# Fitting a minibinder to a bacterial polyketide cyclase

A proline sits between two leucines in a loop of this bacterial polyketide cyclase. That loop and a neighboring helical patch, both greasy and edged with arginines, form the site for a 74-residue helical minibinder. Every structure here is a model, and every verdict on binding is a prediction computed from the modeled interface, not a measurement.

Target: MHFNLTIPIRRTPEEVFAFLRDKHAFPRQRGSPVLELEKITPGAVGIGTRFREVVRMLPLVRGEIFSRVTRFEPYRCLQEEFWGAGMSGWLTYTFNPHEGGTLLVQDQIIEVDGLLKLLMPLMRAVLVRRLRGRLIEIHNLLEDGWPVTV

Starting binder: MSENLTEEEREFIEFIRDVSADALADAERLSDDELEMFSALLDMTDEEFIAFLESIYKGIPIEEFIARVKAKRQ

Computed backbone of the complex, before any changes:
């Protein structure tokens, strides 16, 4: 499955990049399907940095997902591969200057197997709803003035 | 919602109904099979949703579960 979603944000590409680079440090929002998010690799975020997250795939169904940063181009691109809980693929964020702010582009390739495959196409509808909700959450936090370290 | 349902079960049912309604609101993007599936999910009772949750843990494909629900109504 391939998802391409965009959202304009009235923050600079540097600020939006810093926010997403440091995702492990921002507070969990009410209703988020991400229950835990941890940076496993010590030190600054860069190529090879690994994260662990616990995600509520559906109410009453949880999964553990791992990720690794595969592209790290400050203020331009952040890409991760991910795997676990019957899911695998790539997530690519692109940060395009746009009218004094940023057009955030989220490209995601998701392959499902096992339990999640048995729930297709319901699971596709769940995933698109979640990916849209994540972009709206990012937008709202950043436009509400969430502090970042550029 | 039935008084017999746990809070998590009510949340599961509401979530699947919400997802199905959202998908049907953009019906022109759906195949005939998808349209039928989401319509069937919206028509399910609380009891049928609990059976659906159990079918997920038993590894029953969603299309097979929907077919069983329709067969029982005849």
């Amino acid at each position: 499955m391939h998802f391409n979603l965009t959202i304009p944000i009235r923050r600079t590409p540097e600020e939006v990049f810093a926010f997403l680079r440091d995702k492990h440090a921002f507070p969990r929002q009410r209703g988020s399907p991400v229950l835990e998010l941890e940076k496993i690799t010590p030190g600054a975020v860069g190529i090879g940095t690994r994260f662990r997250e616990v995600v509520r795939m559906l109410p009453l169904v949880r999964g553990e997902i791992f990720s690794r940063v595969t592209r790290f181009e400050p203020y331009r691109c952040l890409q991760e591969e991910f795997w676990g809980a019957g899911m695998s693929g790539w997530l690519t964020y692109t940060f395009n200057p746009h009218e004094g702010g940023t057009l955030l582009v989220q490209d995601q390739i998701i392959e499902v197997d096992g339990l999640l495959k048995l729930l297709m196409p319901l699971m596709r509808a769940v995933l698109v709803r979640r990916l849209r909700g994540r972009l709206i959450e990012i937008h709202n936090l950043l436009e509400d003035g969430w502090p970042v370290t550029v | 919602m039935s008084e017999n349902l746990t809070e998590e079960e009510r949340e599961f049912i509401e979530f699947i109904r919400d997802v199905s309604a959202d998908a049907l609101a953009d019906a022109e993007r759906l195949s005939d099979d998808e349209l039928e599936m989401f319509s069937a999910l919206l028509d399910m009772t609380d009891e049928e949703f609990i059976a659906f949750l159990e079918s997920i843990y038993k590894g029953i494909p969603i299309e097979e579960f929907i077919a069983r629900v329709k067969a029982k109504r005849q």

Each mutant is built on, and compared with, the best design so far, called the template. Replacements are always in the binder.

## 1. Val19 to Leu, Pro61 to Glu

Val19, in helix 1, rests against the target's Ala125 and Val126, and loop residue Pro61 against its Leu118. Is predicted binding lost with these replacements?

Yes, it declines steeply, and no reliable complex emerges. Leucine may crowd the target helix, or the loop may need proline's rigidity.

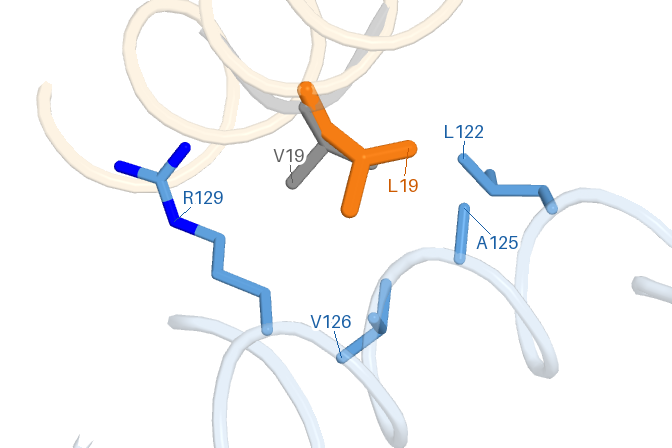
Val19 to Leu, overlaid on the template's pose near target Ala125 and Val126, with the old side chain gray, the new one orange and target residues blue. These views use one predicted model apiece and draw its polar contacts as dashes; the text goes by what most predictions agree on, which may be fewer bonds.

## 2. Glu11 to Met, Pro61 to Leu

Glu11 forms a salt bridge with the target's Arg56 and touches its Pro59, while Pro61 meets target Leu118. Would this mutant be preferred over the template?

No, the template is predicted to bind far better. The mutant has no trustworthy placement. Methionine cannot keep the charge pair, and leucine, though hydrophobic, cannot restrain the backbone as proline does.

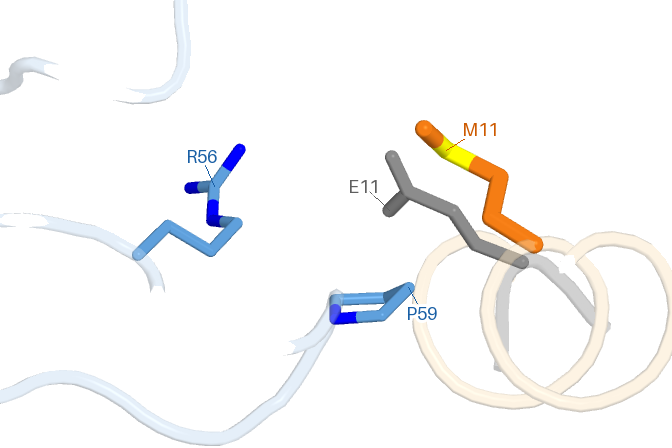
Glu11 to Met, beside target Arg56 and Pro59.

## 3. Ile16 to Leu, Asp22 to Glu, Pro61 to Ala

Ile16 grazes the target's Leu58 and Leu122, Asp22 pairs with its Arg129, and Pro61 leans on its Leu118. Do these replacements favor binding or disfavor it?

They strongly disfavor it in the model, leaving the pose uncertain. The first two are chemically mild, so suspicion falls on losing the proline.

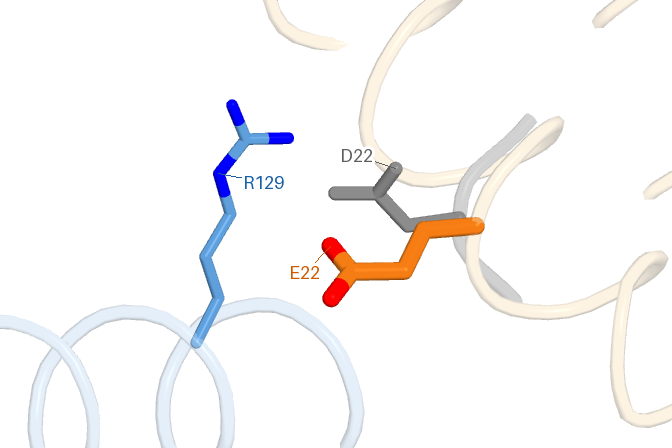
Asp22 to Glu, beside target Arg129.

## 4. Met37 to Phe, Pro61 to Ala

Met37, in helix 2, covers the target's Pro121 and Leu122, and Pro61 contacts its Leu118. Is this pair expected to enhance affinity or reduce it?

It is expected to reduce it greatly. Phe37 keeps methionine's partners, but Ala61 hardly reaches Leu118. Binder Asp18 gains a salt bridge to target Arg129, while the bridge to target Arg56 and the hydrogen bond to target Leu60 disappear. Every mutant lacking Pro61 fares badly, suggesting that it supports the binding geometry, though it is never replaced alone.

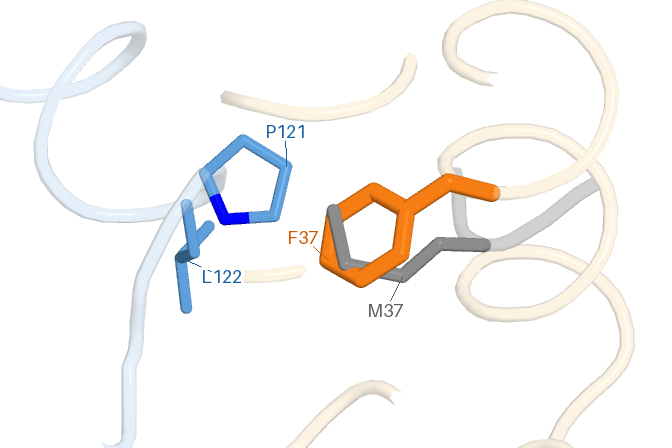
Met37 to Phe, beside target Pro121 and Leu122.

## 5. Glu9 to Tyr, Ile56 to Tyr, Tyr57 to Arg

Glu9 brushes the target's Leu60, and Tyr57 hydrogen-bonds to that leucine's backbone. Ile56, in helix 3, lies against target Leu115 and Leu119. Do the replacements raise, lower or preserve binding?

They lower predicted binding. Tyr9 settles against Leu60 and Tyr56 adds target Leu118, but Arg57 finds no lasting partner. A charged side chain probably suits the greasy target loop less than a ring does.

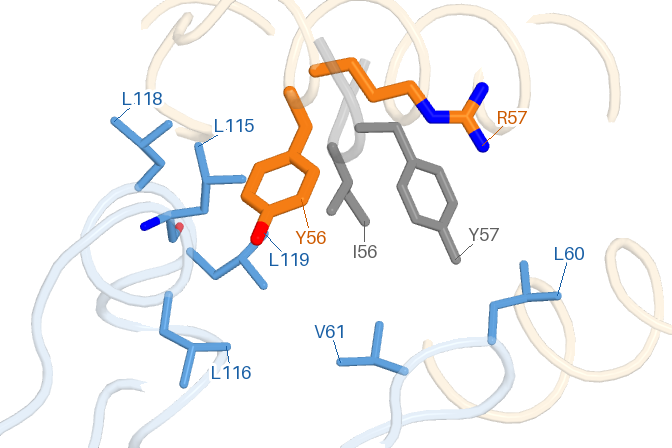
Ile56 to Tyr and Tyr57 to Arg, with target Leu60, Leu115, Leu118 and Leu119.

## 6. Phe15 to Glu, Phe49 to Ile, Arg68 to Lys

Phe15 nestles against the target's Leu58, Pro59 and Val126. Phe49 and Arg68 make no consistent target contact. Is predicted binding lost here?

No, it is gained, and this mutant becomes the template. Glu15 trades hydrophobic packing for a salt bridge with target Arg130, and binder Glu8 now hydrogen-bonds to the backbone of target Leu60. The new charge pair is the likeliest cause, although Ile49 and Lys68, still without target partners, could act through the fold.

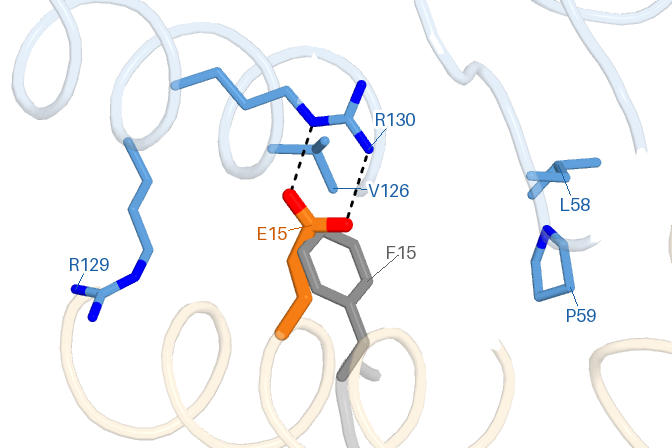
Phe15 to Glu, among target Leu58, Pro59, Val126 and Arg130.

## 7. Glu11 to Asp, Val19 to Tyr, Phe38 to Met

Glu11 pairs with the target's Arg56. Val19 touches its Ala125, Val126 and Arg129, and Phe38 its Leu122 and Ala125. Would this mutant be preferred over the template?

No, the template is expected to bind much better. The mutant does not dock convincingly. Tyrosine may be too bulky against the target helix, and aspartate too short to reach Arg56.

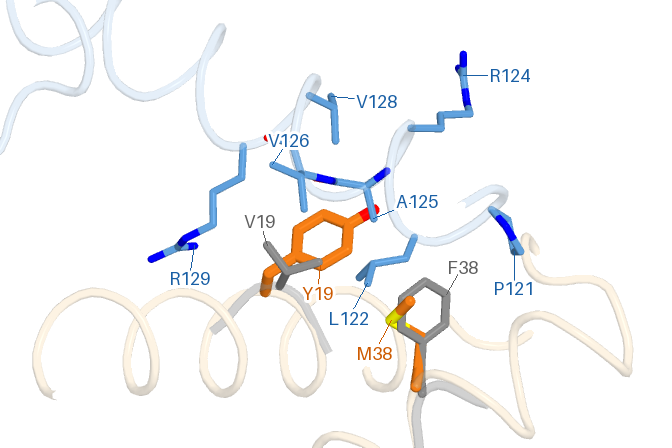
Val19 to Tyr and Phe38 to Met, overlaid on the template's pose near target Leu122, Ala125 and Val126.

## 8. Phe12 to Leu, Met37 to Asn

Phe12 lies on the target's Leu58 and Pro59, and Met37 on its Pro121 and Leu122. Does this pair favor binding or disfavor it?

It heavily disfavors predicted binding, and no dependable pose remains. Both hydrophobic patches probably lose cover, since leucine lacks a flat ring and asparagine is short and polar.

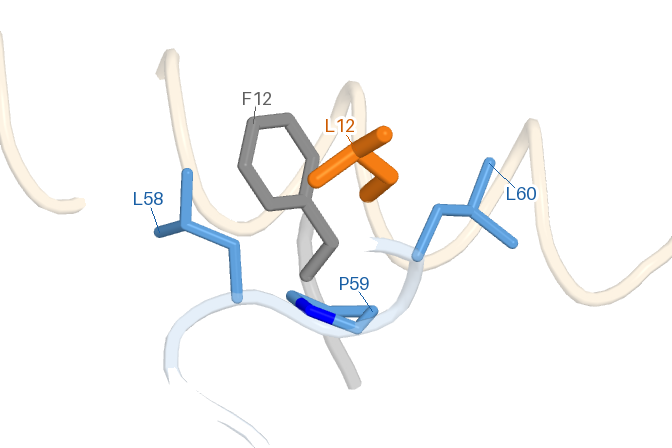
Phe12 to Leu, beside target Leu58, Pro59 and Leu60.

## 9. Glu8 to Arg, Asp18 to Trp, Leu53 to Val

Glu8 contacts the target's Arg56, Pro59 and Leu60 backbone, and forms a salt bridge with its Arg62. Asp18 pairs with target Arg129, and Leu53 meets target Leu58 and Pro59. Is the expected effect to enhance affinity or reduce it?

To reduce it sharply, with no credible complex. Two acids facing arginines are gone, and Arg8 would likely repel glutamate's former partners.

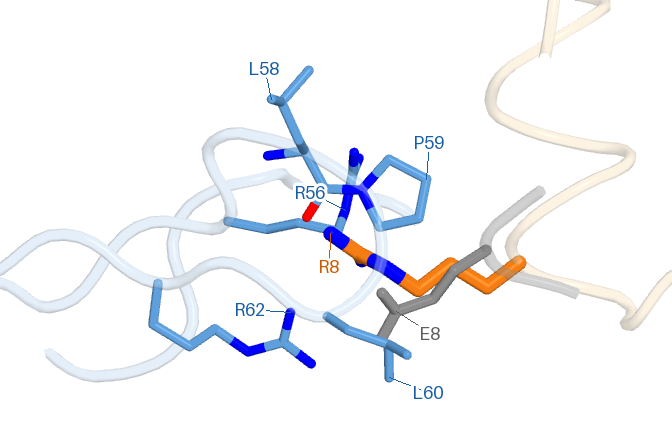
Glu8 to Arg, overlaid on the template's pose near target Arg56, Leu60 and Arg62.

## 10. Ile16 to Thr, Ile62 to Thr

Both isoleucines, from helices 1 and 4, press on the target's Leu122. Do threonines raise, lower or preserve binding?

They lower it, by prediction. Thr16 loses steady contact, while Thr62 hydrogen-bonds to the backbone of target Leu118. Those bonds apparently do not repay the lost hydrophobic cover on Leu122.

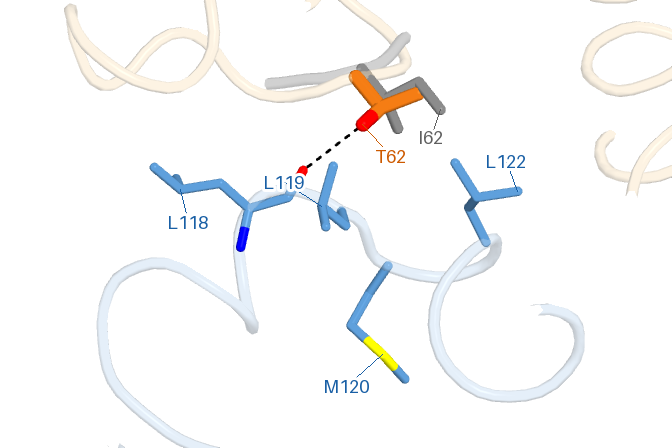
Ile62 to Thr, beside target Leu118, Leu119 and Leu122.

## 11. Phe12 to Val, Asp18 to Trp

Phe12 covers the target's Leu58 and Pro59, and Asp18 holds its Arg129 in a salt bridge. Is predicted binding lost with this pair?

Yes, it falls a long way, and the binder's position is unresolved. Valine offers the loop much less surface and tryptophan offers the arginine no charge, so either could be responsible.

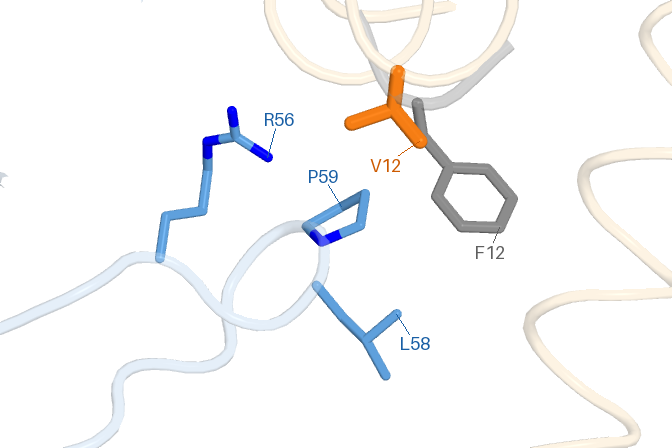
Phe12 to Val, overlaid on the template's pose near target Leu58 and Pro59.

## 12. Glu9 to Leu, Val19 to Leu, Leu53 to Val

Glu9 skims the target's Pro59, Val19 meets its Ala125, Val126 and Arg129, and Leu53 its Leu58 and Pro59. Would this mutant be preferred over the template?

No, the template is modeled to bind far better. Leu9 gains packing on Pro59, but Leu19 loses Arg129 and Val53 loses Leu58. Binder Ile16 and Phe38 also leave target Leu122, perhaps because the larger residue at 19 wedges the helices apart.

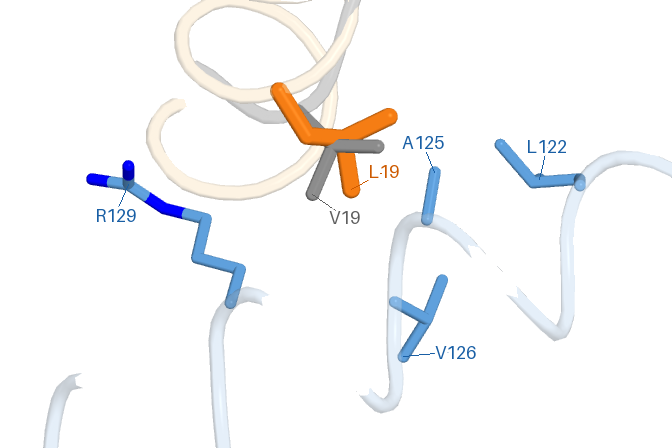
Val19 to Leu, among target Leu122, Ala125, Val126 and Arg129.

## 13. Phe12 to Thr, Glu15 to Tyr, Gly59 to Tyr

Phe12 sits on the target's Leu58 and Pro59, Glu15 pairs with its Arg130, and the binder's loop residue Gly59 just reaches target Leu118. Do these replacements favor binding or disfavor it?

The prediction strongly disfavors them and gives no secure pose. Losing the ring at 12, the charge at 15 or glycine's backbone freedom could each contribute.

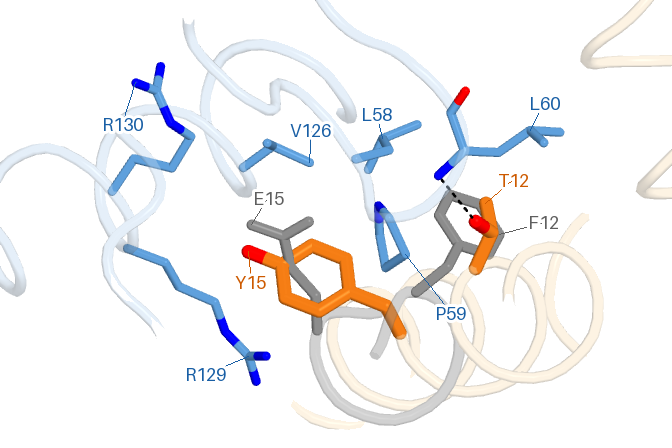
Glu15 to Tyr and Phe12 to Thr, with target Leu58, Pro59 and Arg130.

## 14. Glu8 to Met, Glu11 to Asp, Phe52 to Leu

Glu8 engages the target's Arg62, Arg56 and the loop between them. Glu11 pairs with target Arg56, and Phe52 touches target Leu122. Is this set expected to enhance affinity or reduce it?

It is expected to reduce it. Met8 lies against target Pro59 and Leu60 without glutamate's salt bridge or hydrogen bond. Asp11 and Leu52 both lose contact, suggesting that reach matters even when charge or greasiness is kept.

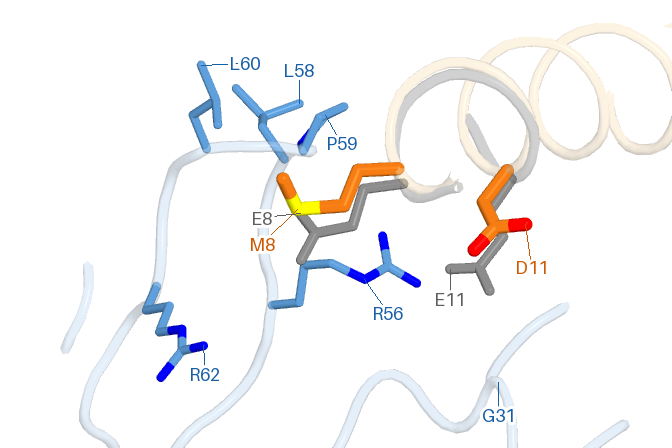
Glu8 to Met and Glu11 to Asp, with target Arg56, Pro59, Leu60 and Arg62.

## 15. Glu11 to Val, Glu34 to Gln, Leu41 to Gln

Glu11 bridges to the target's Arg56. From helix 2, Glu34 touches target Pro121 and Leu41 target Leu122. Do the replacements raise, lower or preserve binding?

They lower predicted binding drastically, leaving no believable arrangement. Valine forfeits the salt bridge, and Gln41 probably puts a polar amide against a hydrophobic surface.

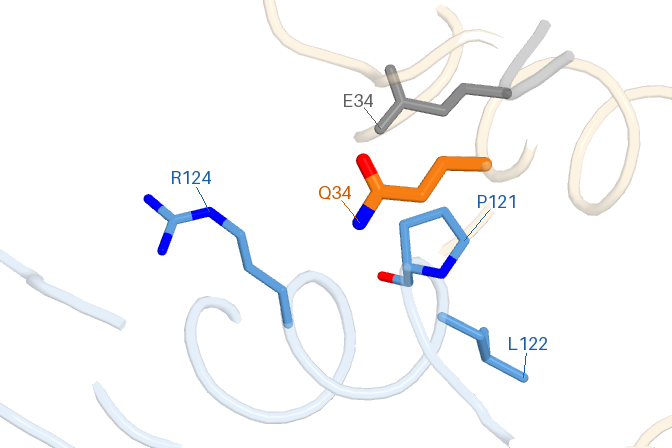
Glu34 to Gln, overlaid on the template's pose near target Pro121, Leu122 and Arg124.

## 16. Val19 to Met, Glu34 to Asn, Ile62 to Leu

Val19 fits against the target's Ala125, Val126 and Arg129, Glu34 against its Pro121, and Ile62 against its Leu122. Is predicted binding lost here?

Yes, it drops severely, and the docking is unreliable. Methionine joins leucine and tyrosine in hinting that position 19 has little spare room, though other replacements always accompany them.

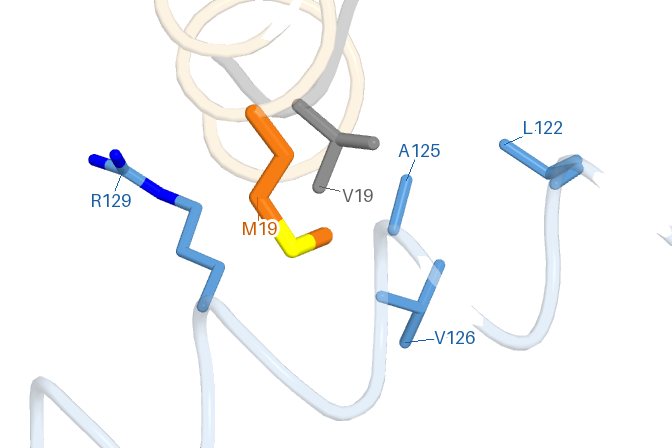
Val19 to Met, overlaid on the template's pose near target Ala125, Val126 and Arg129.

## 17. Glu15 to Trp, Glu34 to Asp, Phe52 to Arg

Glu15 pairs with the target's Arg130, Glu34 rests on its Pro121, and Phe52 on its Leu122. Would this mutant be preferred over the template?

No, the template is predicted to bind far better. The model cannot place the mutant with assurance. Tryptophan gives up a salt bridge, and Arg52 likely brings charge into the hydrophobic cluster.

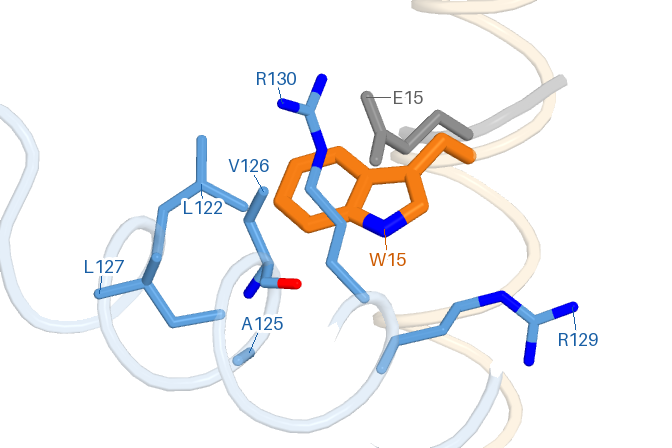
Glu15 to Trp, overlaid on the template's pose near target Val126, Arg129 and Arg130.

## 18. Glu9 to Met, Tyr57 to Phe

Glu9 only grazes the target's Pro59. Tyr57 lies against target Leu58 and hydrogen-bonds to the Pro59 backbone. Does this pair favor binding or disfavor it?

It favors predicted binding, and both replacements are kept. Met9 packs against Pro59, while Phe57 gives up the hydrogen bond and touches target Leu58 and Val61. Binder Leu5 also reaches target Leu60, and Ile62 target Leu119. Extra nonpolar cover plausibly helps, but similar contacts appear in mutant 12, so it seems to pay only when the rest of the interface holds.

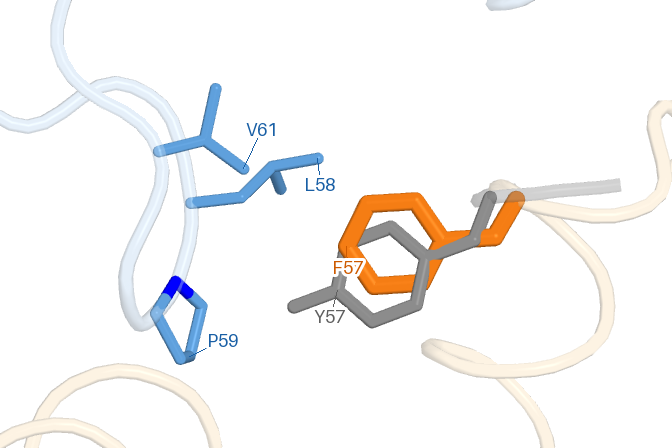
Glu9's companion replacement, Tyr57 to Phe, beside target Leu58, Pro59 and Val61.

## What does this target want from a binder?

The best design is mutant 18, which carries Glu9 to Met, Phe15 to Glu, Phe49 to Ile, Tyr57 to Phe and Arg68 to Lys. It has a confidently modeled interface and is predicted to bind better than the starting design.

Final binder: MSENLTEEMREFIEEIRDVSADALADAERLSDDELEMFSALLDMTDEEIIAFLESIFKGIPIEEFIAKVKAKRQ

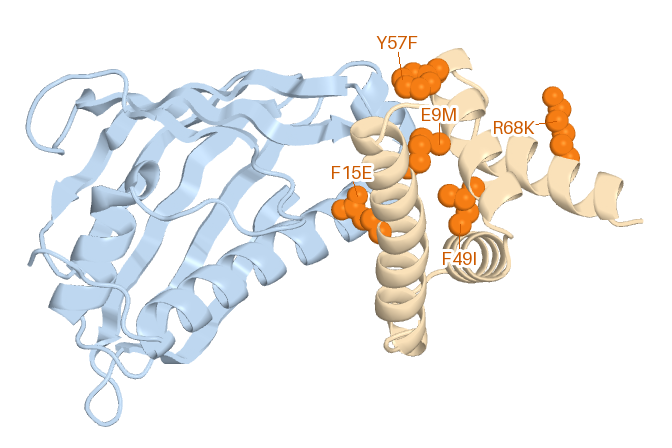
The final complex, with the target pale blue, the binder pale orange and side chains that differ from the start as orange spheres.

The predictions favor acids along helix 1 facing the target's arginines: Glu8 for Arg62, Glu11 for Arg56, Glu15 for Arg130, and Asp18 and Asp22 for Arg129. They also favor nonpolar cover on both greasy patches. Binder Leu5, Met9, Phe12, Leu53 and Phe57 enclose the target loop around Pro59, while Ile16, Met37, Phe38, Leu41, Phe52 and Ile62 surround target Leu122. Compact Val19 suits the target helix at Ala125, and binder Pro61 seems worth keeping, perhaps for loop shape.

The models argue against enlarging position 19, shrinking Phe12, neutralizing or reversing the arginine-facing acids, shortening Glu11, and putting polar groups around target Leu122. Because every mutant combines replacements, each of these preferences is an inference.